Biochemist: What are we starting from, and how does it sit on the target?

The target, a putative Se/S carrier protein-like domain-containing protein from Bacillota: MATEDCVIIFPNITYAMKFERKIKETNISVKMIPVPRSISSSCGVCGKFDCANETEIEKLCQEADVRHDGIYRVYKEK

The starting antibody Fv: VH: EVQLLESGGGLVQPGGSLRLSCAASGFDIEYAEMMWVRQAPGKGLEWVSGIEGEGDSTVYADSVKGRFTISRDNSKNTLYLQMNSLRAEDTAVYYCAYKSPGRSPRSGFDIWGQGTMVTVSS VL: DIQMTQSPSTLSASVGDRVTITCRASQSIFIYLAWYQQKPGKAPKLLIYKASNLQSGVPSRFSGSGSGTEFTLTISSLQPDDFATYYCQQNSDGYTFGQGTKVEIK

In silico complex, binder last:
Amino acid sequence: MATEDCVIIFPNITYAMKFERKIKETNISVKMIPVPRSISSSCGVCGKFDCANETEIEKLCQEADVRHDGIYRVYKEK
Amino acid sequence: EVQLLESGGGLVQPGGSLRLSCAASGFDIEYAEMMWVRQAPGKGLEWVSGIEGEGDSTVYADSVKGRFTISRDNSKNTLYLQMNSLRAEDTAVYYCAYKSPGRSPRSGFDIWGQGTMVTVSS
Amino acid sequence: DIQMTQSPSTLSASVGDRVTITCRASQSIFIYLAWYQQKPGKAPKLLIYKASNLQSGVPSRFSGSGSGTEFTLTISSLQPDDFATYYCQQNSDGYTFGQGTKVEIK
Repeated sequence: MATEDCVIIFPNITYAMKFERKIKETNISVKMIPVPRSISSSCGVCGKFDCANETEIEKLCQEADVRHDGIYRVYKEK
Repeated sequence: EVQLLESGGGLVQPGGSLRLSCAASGFDIEYAEMMWVRQAPGKGLEWVSGIEGEGDSTVYADSVKGRFTISRDNSKNTLYLQMNSLRAEDTAVYYCAYKSPGRSPRSGFDIWGQGTMVTVSS
Repeated sequence: DIQMTQSPSTLSASVGDRVTITCRASQSIFIYLAWYQQKPGKAPKLLIYKASNLQSGVPSRFSGSGSGTEFTLTISSLQPDDFATYYCQQNSDGYTFGQGTKVEIK
């Protein structure tokens, strides 16, 4: 059974750290993990979250001026 | 390589039914966000129906609610549009489209079929 | 359904012109807007997603902006390949399209 996990990637570690600080002020469940090999990223750390929270994550980034390089779906591997 | 191929179009009388198929190759459709879009001759694009995510959440344009049903059969890697109670204004080229695997939710639709023509006429 | 209104409906322009097309939503769609290009007899081609993200393979002369209810597609220097019809599409609640903007040579 595949899950609907999403990852948000960042241009550098500074924005990843800023994101982590801002997300901790919320009730949104995000786990900071290494970027999956299938995704090209300038920063090796991304935030993993339930895709249902995509809009809340995008709004947080817009409101807090957290630059990111996109959100991607991640499917469980066999 | 990723491809979508629509089929099942044709000529049908008002009040009739058709089922359109959209066969996908090069990827699995199971969790994909997909839609049907139609375009009447000489007119603009009109969204018809969408299906997304685990659990196959479906949405319909107001113009087709209650008459059209979107579904997919993951074992056949095929998206369907069941069209009932067809009207003359349903005459259009019908496209299927979806988001490439790995695209985030609510991104645009980057993979399109070639379309299949549906003509509703007496 | 969320209604999407494009402006203008038709635009005449010359090669090299800066072209701007606007799209208004009947309610906030945040950033969930896509732009498509369509040529006669062809399926639409995605240009921009989530208001401002350029689709892979699309020339950098295309750009998008906006949030909430107003959005803009800009072609910085119109090329012969750009004469086509352009559609906005919201991806917030359903996937409704604007009525289209035809860009014609003049």

Structural biologist: Every structure and every effect on binding here comes from computation, not measurement. Numbering is sequential along each chain, with HC for heavy and LC for light.

CDR-H3 lies against a target strand, where HC Gly102 makes a backbone hydrogen bond with Arg73 and HC Ser104 bonds to the backbone of Ile71. HC Glu33 forms a salt bridge with target Arg73. On a target helix, HC Arg106 pairs with Glu54, LC Lys50 pairs with Glu54 and Glu58, and CDR-L1 covers Thr55, Glu58 and Lys59.

Biochemist: Round 1 mutates HC glycine 102 to glutamate. What happens?

Structural biologist: Predicted affinity decreases. Glycine bonds to the backbone of target Arg73, but the mutant cannot be placed reliably, so its contacts are unknown. The starting design remains our template, the best design so far.

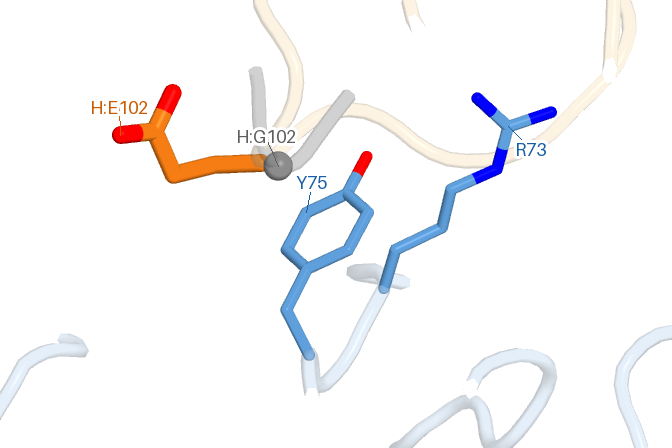
HC glycine 102 to glutamate near target Arg73 and Tyr75, with the old side chain gray, the new one orange and target residues blue. These views use one predicted model apiece and draw its polar contacts as dashes; the discussion ignores those that don't recur across predictions.

Biochemist: And round 2, LC isoleucine 31 to asparagine?

Structural biologist: It is a far poorer predicted binder, so isoleucine stays. That CDR-L1 residue rests against target Glu58. Polar asparagine may cover the glutamate's carbon chain less well, though there is no dependable pose to check.

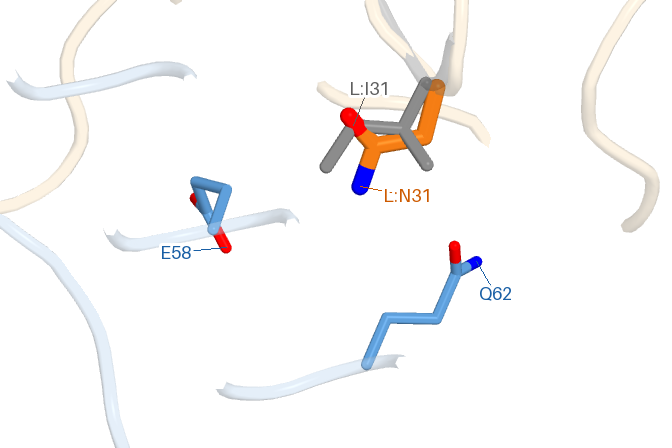
LC isoleucine 31 to asparagine, overlaid on the earlier pose beside target Glu58 and Gln62.

Biochemist: Round 3 combines HC glutamate 54 to aspartate with LC phenylalanine 30 to glutamine.

Structural biologist: Predicted affinity is much lower, and neither is kept. In the template, HC Glu54 sits near the like charge of target Glu4, while LC Phe30 lies across target Thr55, Glu58 and Lys59. Losing the ring could be costly, but the mutant's placement is uncertain and neither mutation is tested alone.

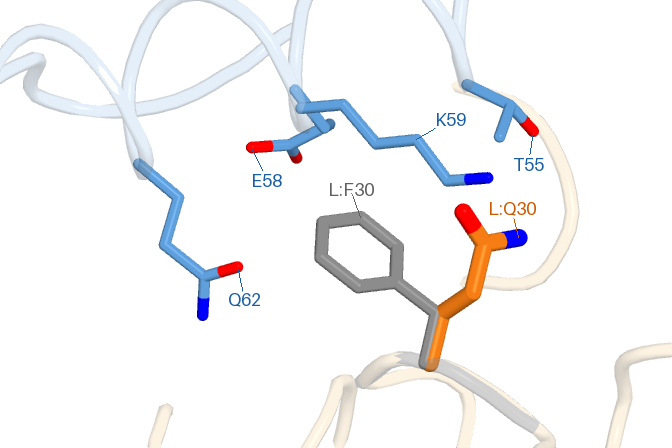
LC phenylalanine 30 to glutamine, overlaid on the earlier pose beside target Thr55, Glu58, Lys59 and Gln62.

Biochemist: What about HC glutamate 52 to serine in round 4?

Structural biologist: Predicted affinity increases, making this the template. Neither residue at this CDR-H2 position holds a steady contact with the target. Elsewhere, HC Arg103 gains a backbone hydrogen bond to target Arg73, and HC Pro105 leaves target Glu54, so the benefit may be indirect.

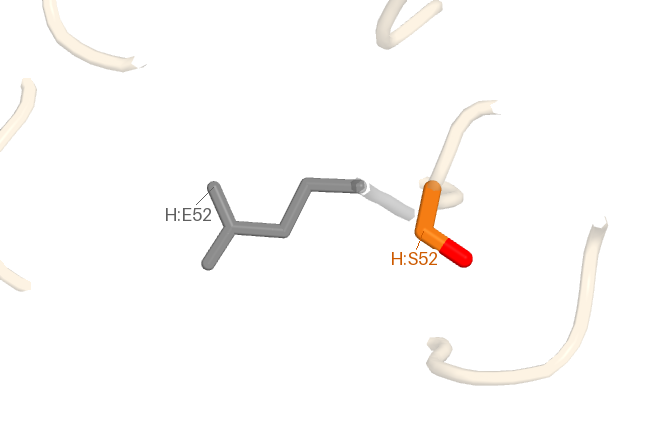
HC glutamate 52 to serine, with no target residue close enough to draw.

Biochemist: Round 5 takes HC serine 104 to leucine.

Structural biologist: It is predicted to bind far worse and is dropped. In this template, serine hydrogen-bonds to target Glu54 and touches Ile71. Leucine has no hydroxyl, which may matter in this loop arrangement, but its own contacts are uncertain.

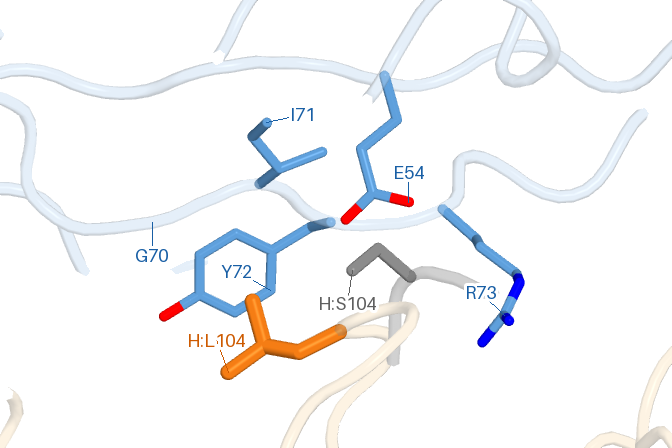
HC serine 104 to leucine near target Glu54 and Gly70 through Arg73.

Biochemist: How does round 6 fare, with HC glycine 102 to tyrosine and LC phenylalanine 30 to tyrosine?

Structural biologist: By the model, it is much less likely to bind, so the template stands. The glycine backbone bonds to target Arg73 and Tyr75, and the phenylalanine covers the helix. Either larger side chain might fit badly, but no reliable pose tells us which.

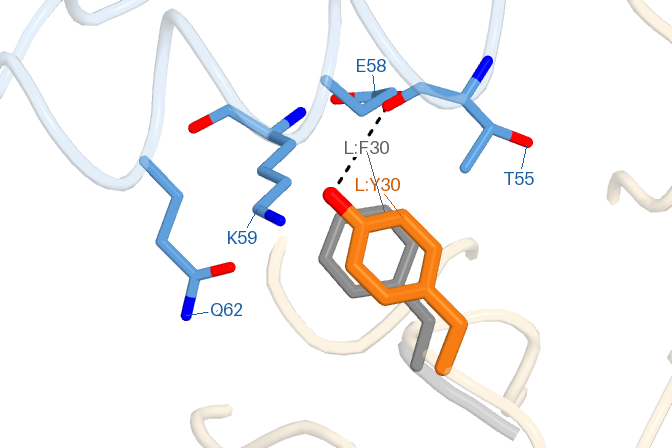
LC phenylalanine 30 to tyrosine beside target Thr55, Glu58, Lys59 and Gln62.

Biochemist: Round 7 pairs HC arginine 103 to leucine with HC proline 105 to threonine.

Structural biologist: This is a better predicted binder, and both mutations carry forward. Proline rests on target Cys51 and Arg73. Threonine hydrogen-bonds to target Glu54 and the Ile71 backbone while fitting against Ile71, Tyr72 and Arg73. Unlike proline, it offers a hydroxyl and a backbone NH, which plausibly suit a strand edge.

HC Leu103 only grazes target Tyr72, where arginine had a backbone bond to Arg73. HC Gly102 also loses its backbone pairing, and HC Ser104 trades its bond to target Glu54 for packing against Gly70 and Tyr72. The gain belongs to the two mutations together.

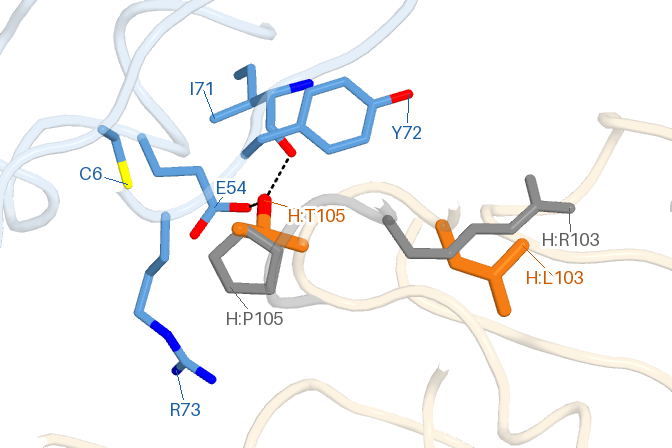
HC proline 105 to threonine and arginine 103 to leucine near target Glu54, Ile71, Tyr72 and Arg73, with the old binder overlaid on the new pose.

Biochemist: Round 8 applies HC serine 104 to leucine to this template.

Structural biologist: Predicted affinity is higher, and leucine is kept. It lies against target Gly70 and Tyr72, without serine's Ile71 contact, while HC Leu103 gains backbone pairing with target Arg73 and packing against Tyr75. Unlike in round 5, serine has no bond to target Glu54 to lose, which may explain why a nonpolar side chain now helps.

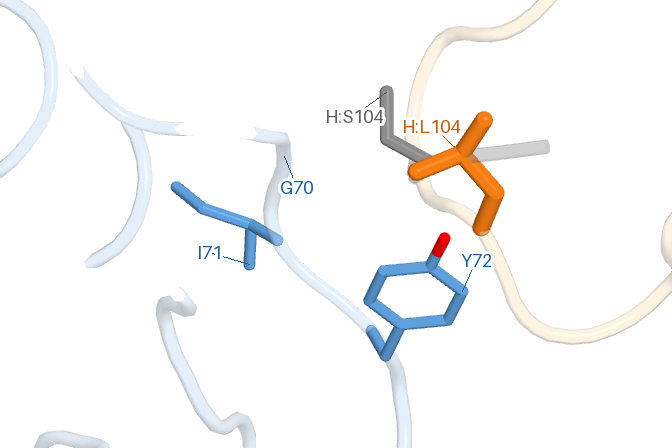
HC serine 104 to leucine beside target Gly70, Ile71 and Tyr72.

Biochemist: What does HC proline 101 to isoleucine do in round 9?

Structural biologist: Predicted affinity is about the same, so the template keeps proline. Neither residue steadily touches the target, and a new contact between LC Phe30 and target Gln62 brings no clear gain.

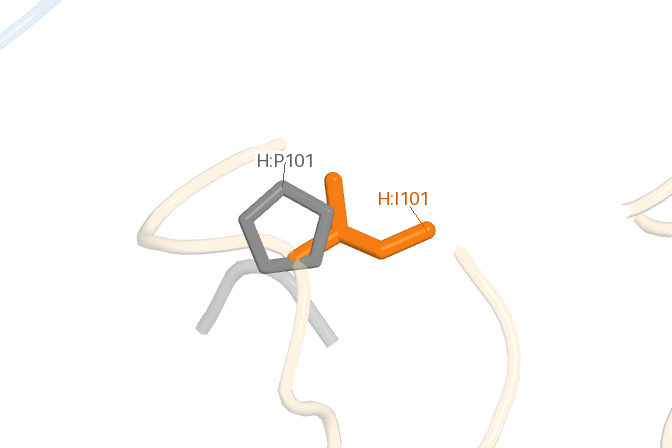
HC proline 101 to isoleucine, with no target residue close enough to draw.

Biochemist: And HC glycine 102 to glutamine in round 10?

Structural biologist: Predicted affinity decreases sharply, and glycine stays. Its backbone bond to target Arg73 disappears in the mutant, glutamine finds no lasting partner, and HC Tyr31 loses contact with target Tyr75. A long side chain here may disturb the loop's seating.

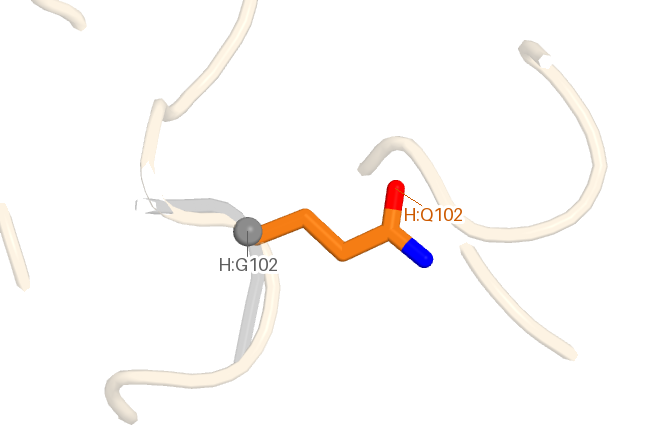
HC glycine 102 to glutamine, with no target residue close enough to draw.

Biochemist: Round 11 changes HC proline 101 to isoleucine, glycine 102 to proline and leucine 103 to arginine.

Structural biologist: The combination is predicted to bind better and becomes the template. HC Ile101 has no steady contact, and HC Pro102 gives up glycine's bond and just brushes target Tyr72. HC Arg103 keeps leucine's Arg73 backbone pairing and Tyr75 contact, adding packing against target Ile39, Tyr72 and Arg73. Proline may stiffen the loop while arginine spreads over the aromatic surface, but their contributions cannot be separated.

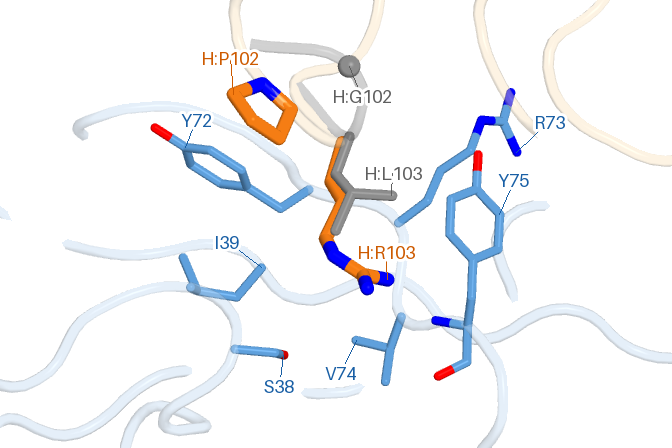
HC leucine 103 to arginine and glycine 102 to proline near target Ile39, Tyr72, Arg73 and Tyr75.

Biochemist: In round 12, what follows from HC arginine 103 to glutamine with HC leucine 104 to isoleucine?

Structural biologist: A far poorer predicted binder, so both are discarded. Glutamine retains the backbone bond to target Arg73 but none of arginine's packing, and isoleucine touches target Tyr72 but not Gly70. HC Tyr31 and HC Glu54 also lose target Tyr75. Backbone pairing apparently cannot make up for the lost packing.

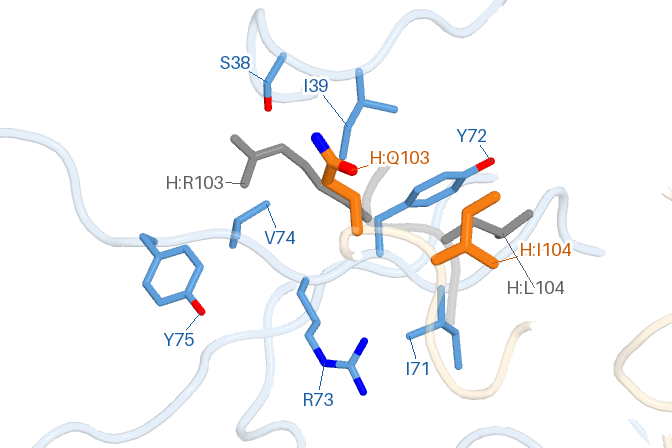
HC arginine 103 to glutamine and leucine 104 to isoleucine near target Ile39, Tyr72, Arg73 and Tyr75.

Biochemist: Round 13 is HC threonine 105 to serine.

Structural biologist: Predicted affinity is lower, and threonine remains. Serine still bonds to target Glu54 and pairs with the Ile71 backbone, but its packing shrinks to Ile71, and HC Arg103 loses target Ile39 and Tyr72. Threonine's methyl group probably fills space and steadies the loop.

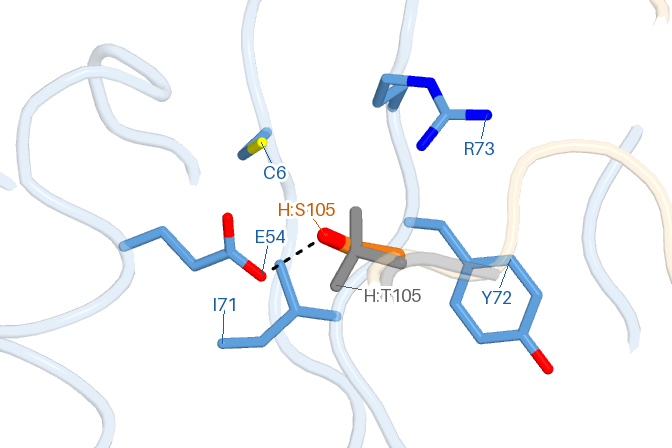
HC threonine 105 to serine among target Cys6, Glu54, Ile71, Tyr72 and Arg73.

Biochemist: What about round 14, HC leucine 104 to phenylalanine with LC phenylalanine 30 to leucine?

Structural biologist: It is predicted to bind much worse, leaving the template unchanged. HC Leu104 fits against target Gly70 and Tyr72, and LC Phe30 spans the helix from Thr55 to Gln62. Crowding at the strand or reduced cover on the helix could be responsible, but the mutant has no trustworthy pose.

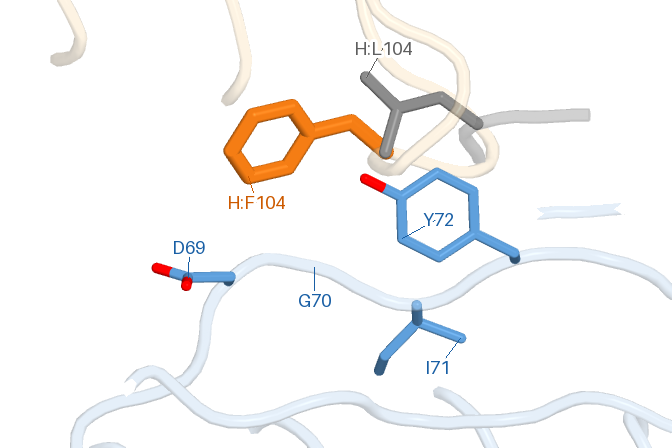
HC leucine 104 to phenylalanine beside target Asp69, Gly70, Ile71 and Tyr72.

Biochemist: And round 15, HC leucine 104 to glutamate?

Structural biologist: The model makes it less likely to bind, so leucine stays. Glutamate keeps the contact with target Tyr72 but loses Gly70, and its charge finds no partner, probably a poor trade for nonpolar packing.

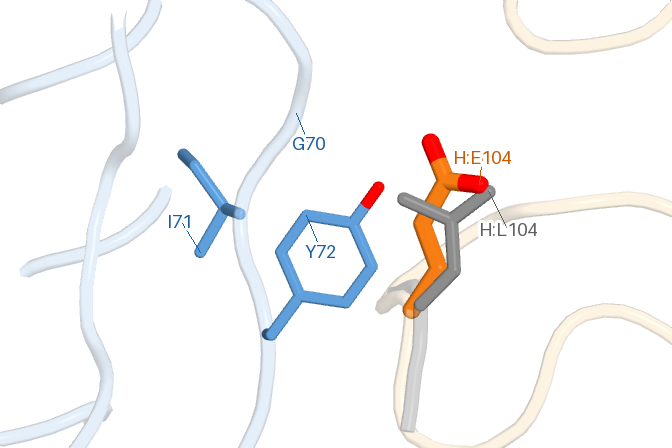
HC leucine 104 to glutamate beside target Gly70, Ile71 and Tyr72.

Biochemist: Which design comes out best overall?

Structural biologist: The round 11 template, with a confidently modelled interface and far higher predicted affinity than the start. It differs by HC Ser52, Ile101, Pro102, Leu104 and Thr105.

Its sequence: VH: EVQLLESGGGLVQPGGSLRLSCAASGFDIEYAEMMWVRQAPGKGLEWVSGISGEGDSTVYADSVKGRFTISRDNSKNTLYLQMNSLRAEDTAVYYCAYKSIPRLTRSGFDIWGQGTMVTVSS VL: DIQMTQSPSTLSASVGDRVTITCRASQSIFIYLAWYQQKPGKAPKLLIYKASNLQSGVPSRFSGSGSGTEFTLTISSLQPDDFATYYCQQNSDGYTFGQGTKVEIK

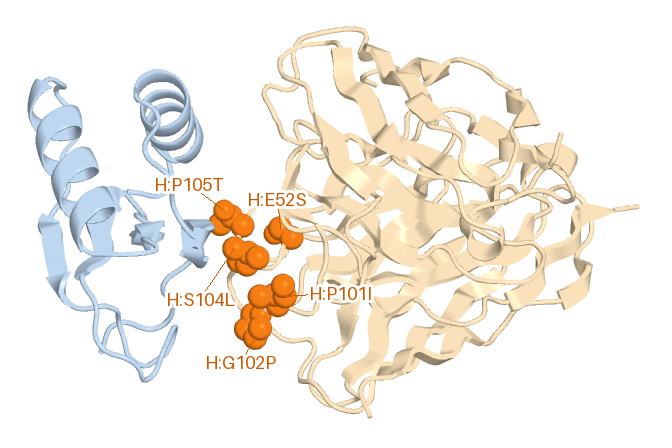
The final complex, with the target pale blue, the binder pale orange and side chains that differ from the start as orange spheres.

Biochemist: So what does this target want from a binder?

Structural biologist: The predictions favor a CDR-H3 that pairs its backbone with target Ile71 and Arg73 and packs closely around them. That means a long arginine at HC 103 across target Ile39, Tyr72 and Tyr75, threonine at HC 105 supplying both hydroxyl and methyl, and leucine at HC 104 once the loop presents it to target Gly70 and Tyr72. Serine is preferred to glutamate at HC 52.

On the helix, they favor keeping aromatic LC Phe30 and nonpolar LC Ile31. HC Arg106 and LC Lys50 meet target Glu54 and Glu58, and LC Tyr32 bonds to target Thr55, though no round tests those three. The predictions argue against long or bulky side chains at HC 102, glutamate at HC 104, trimming HC 105 to serine, and asparagine at LC 31.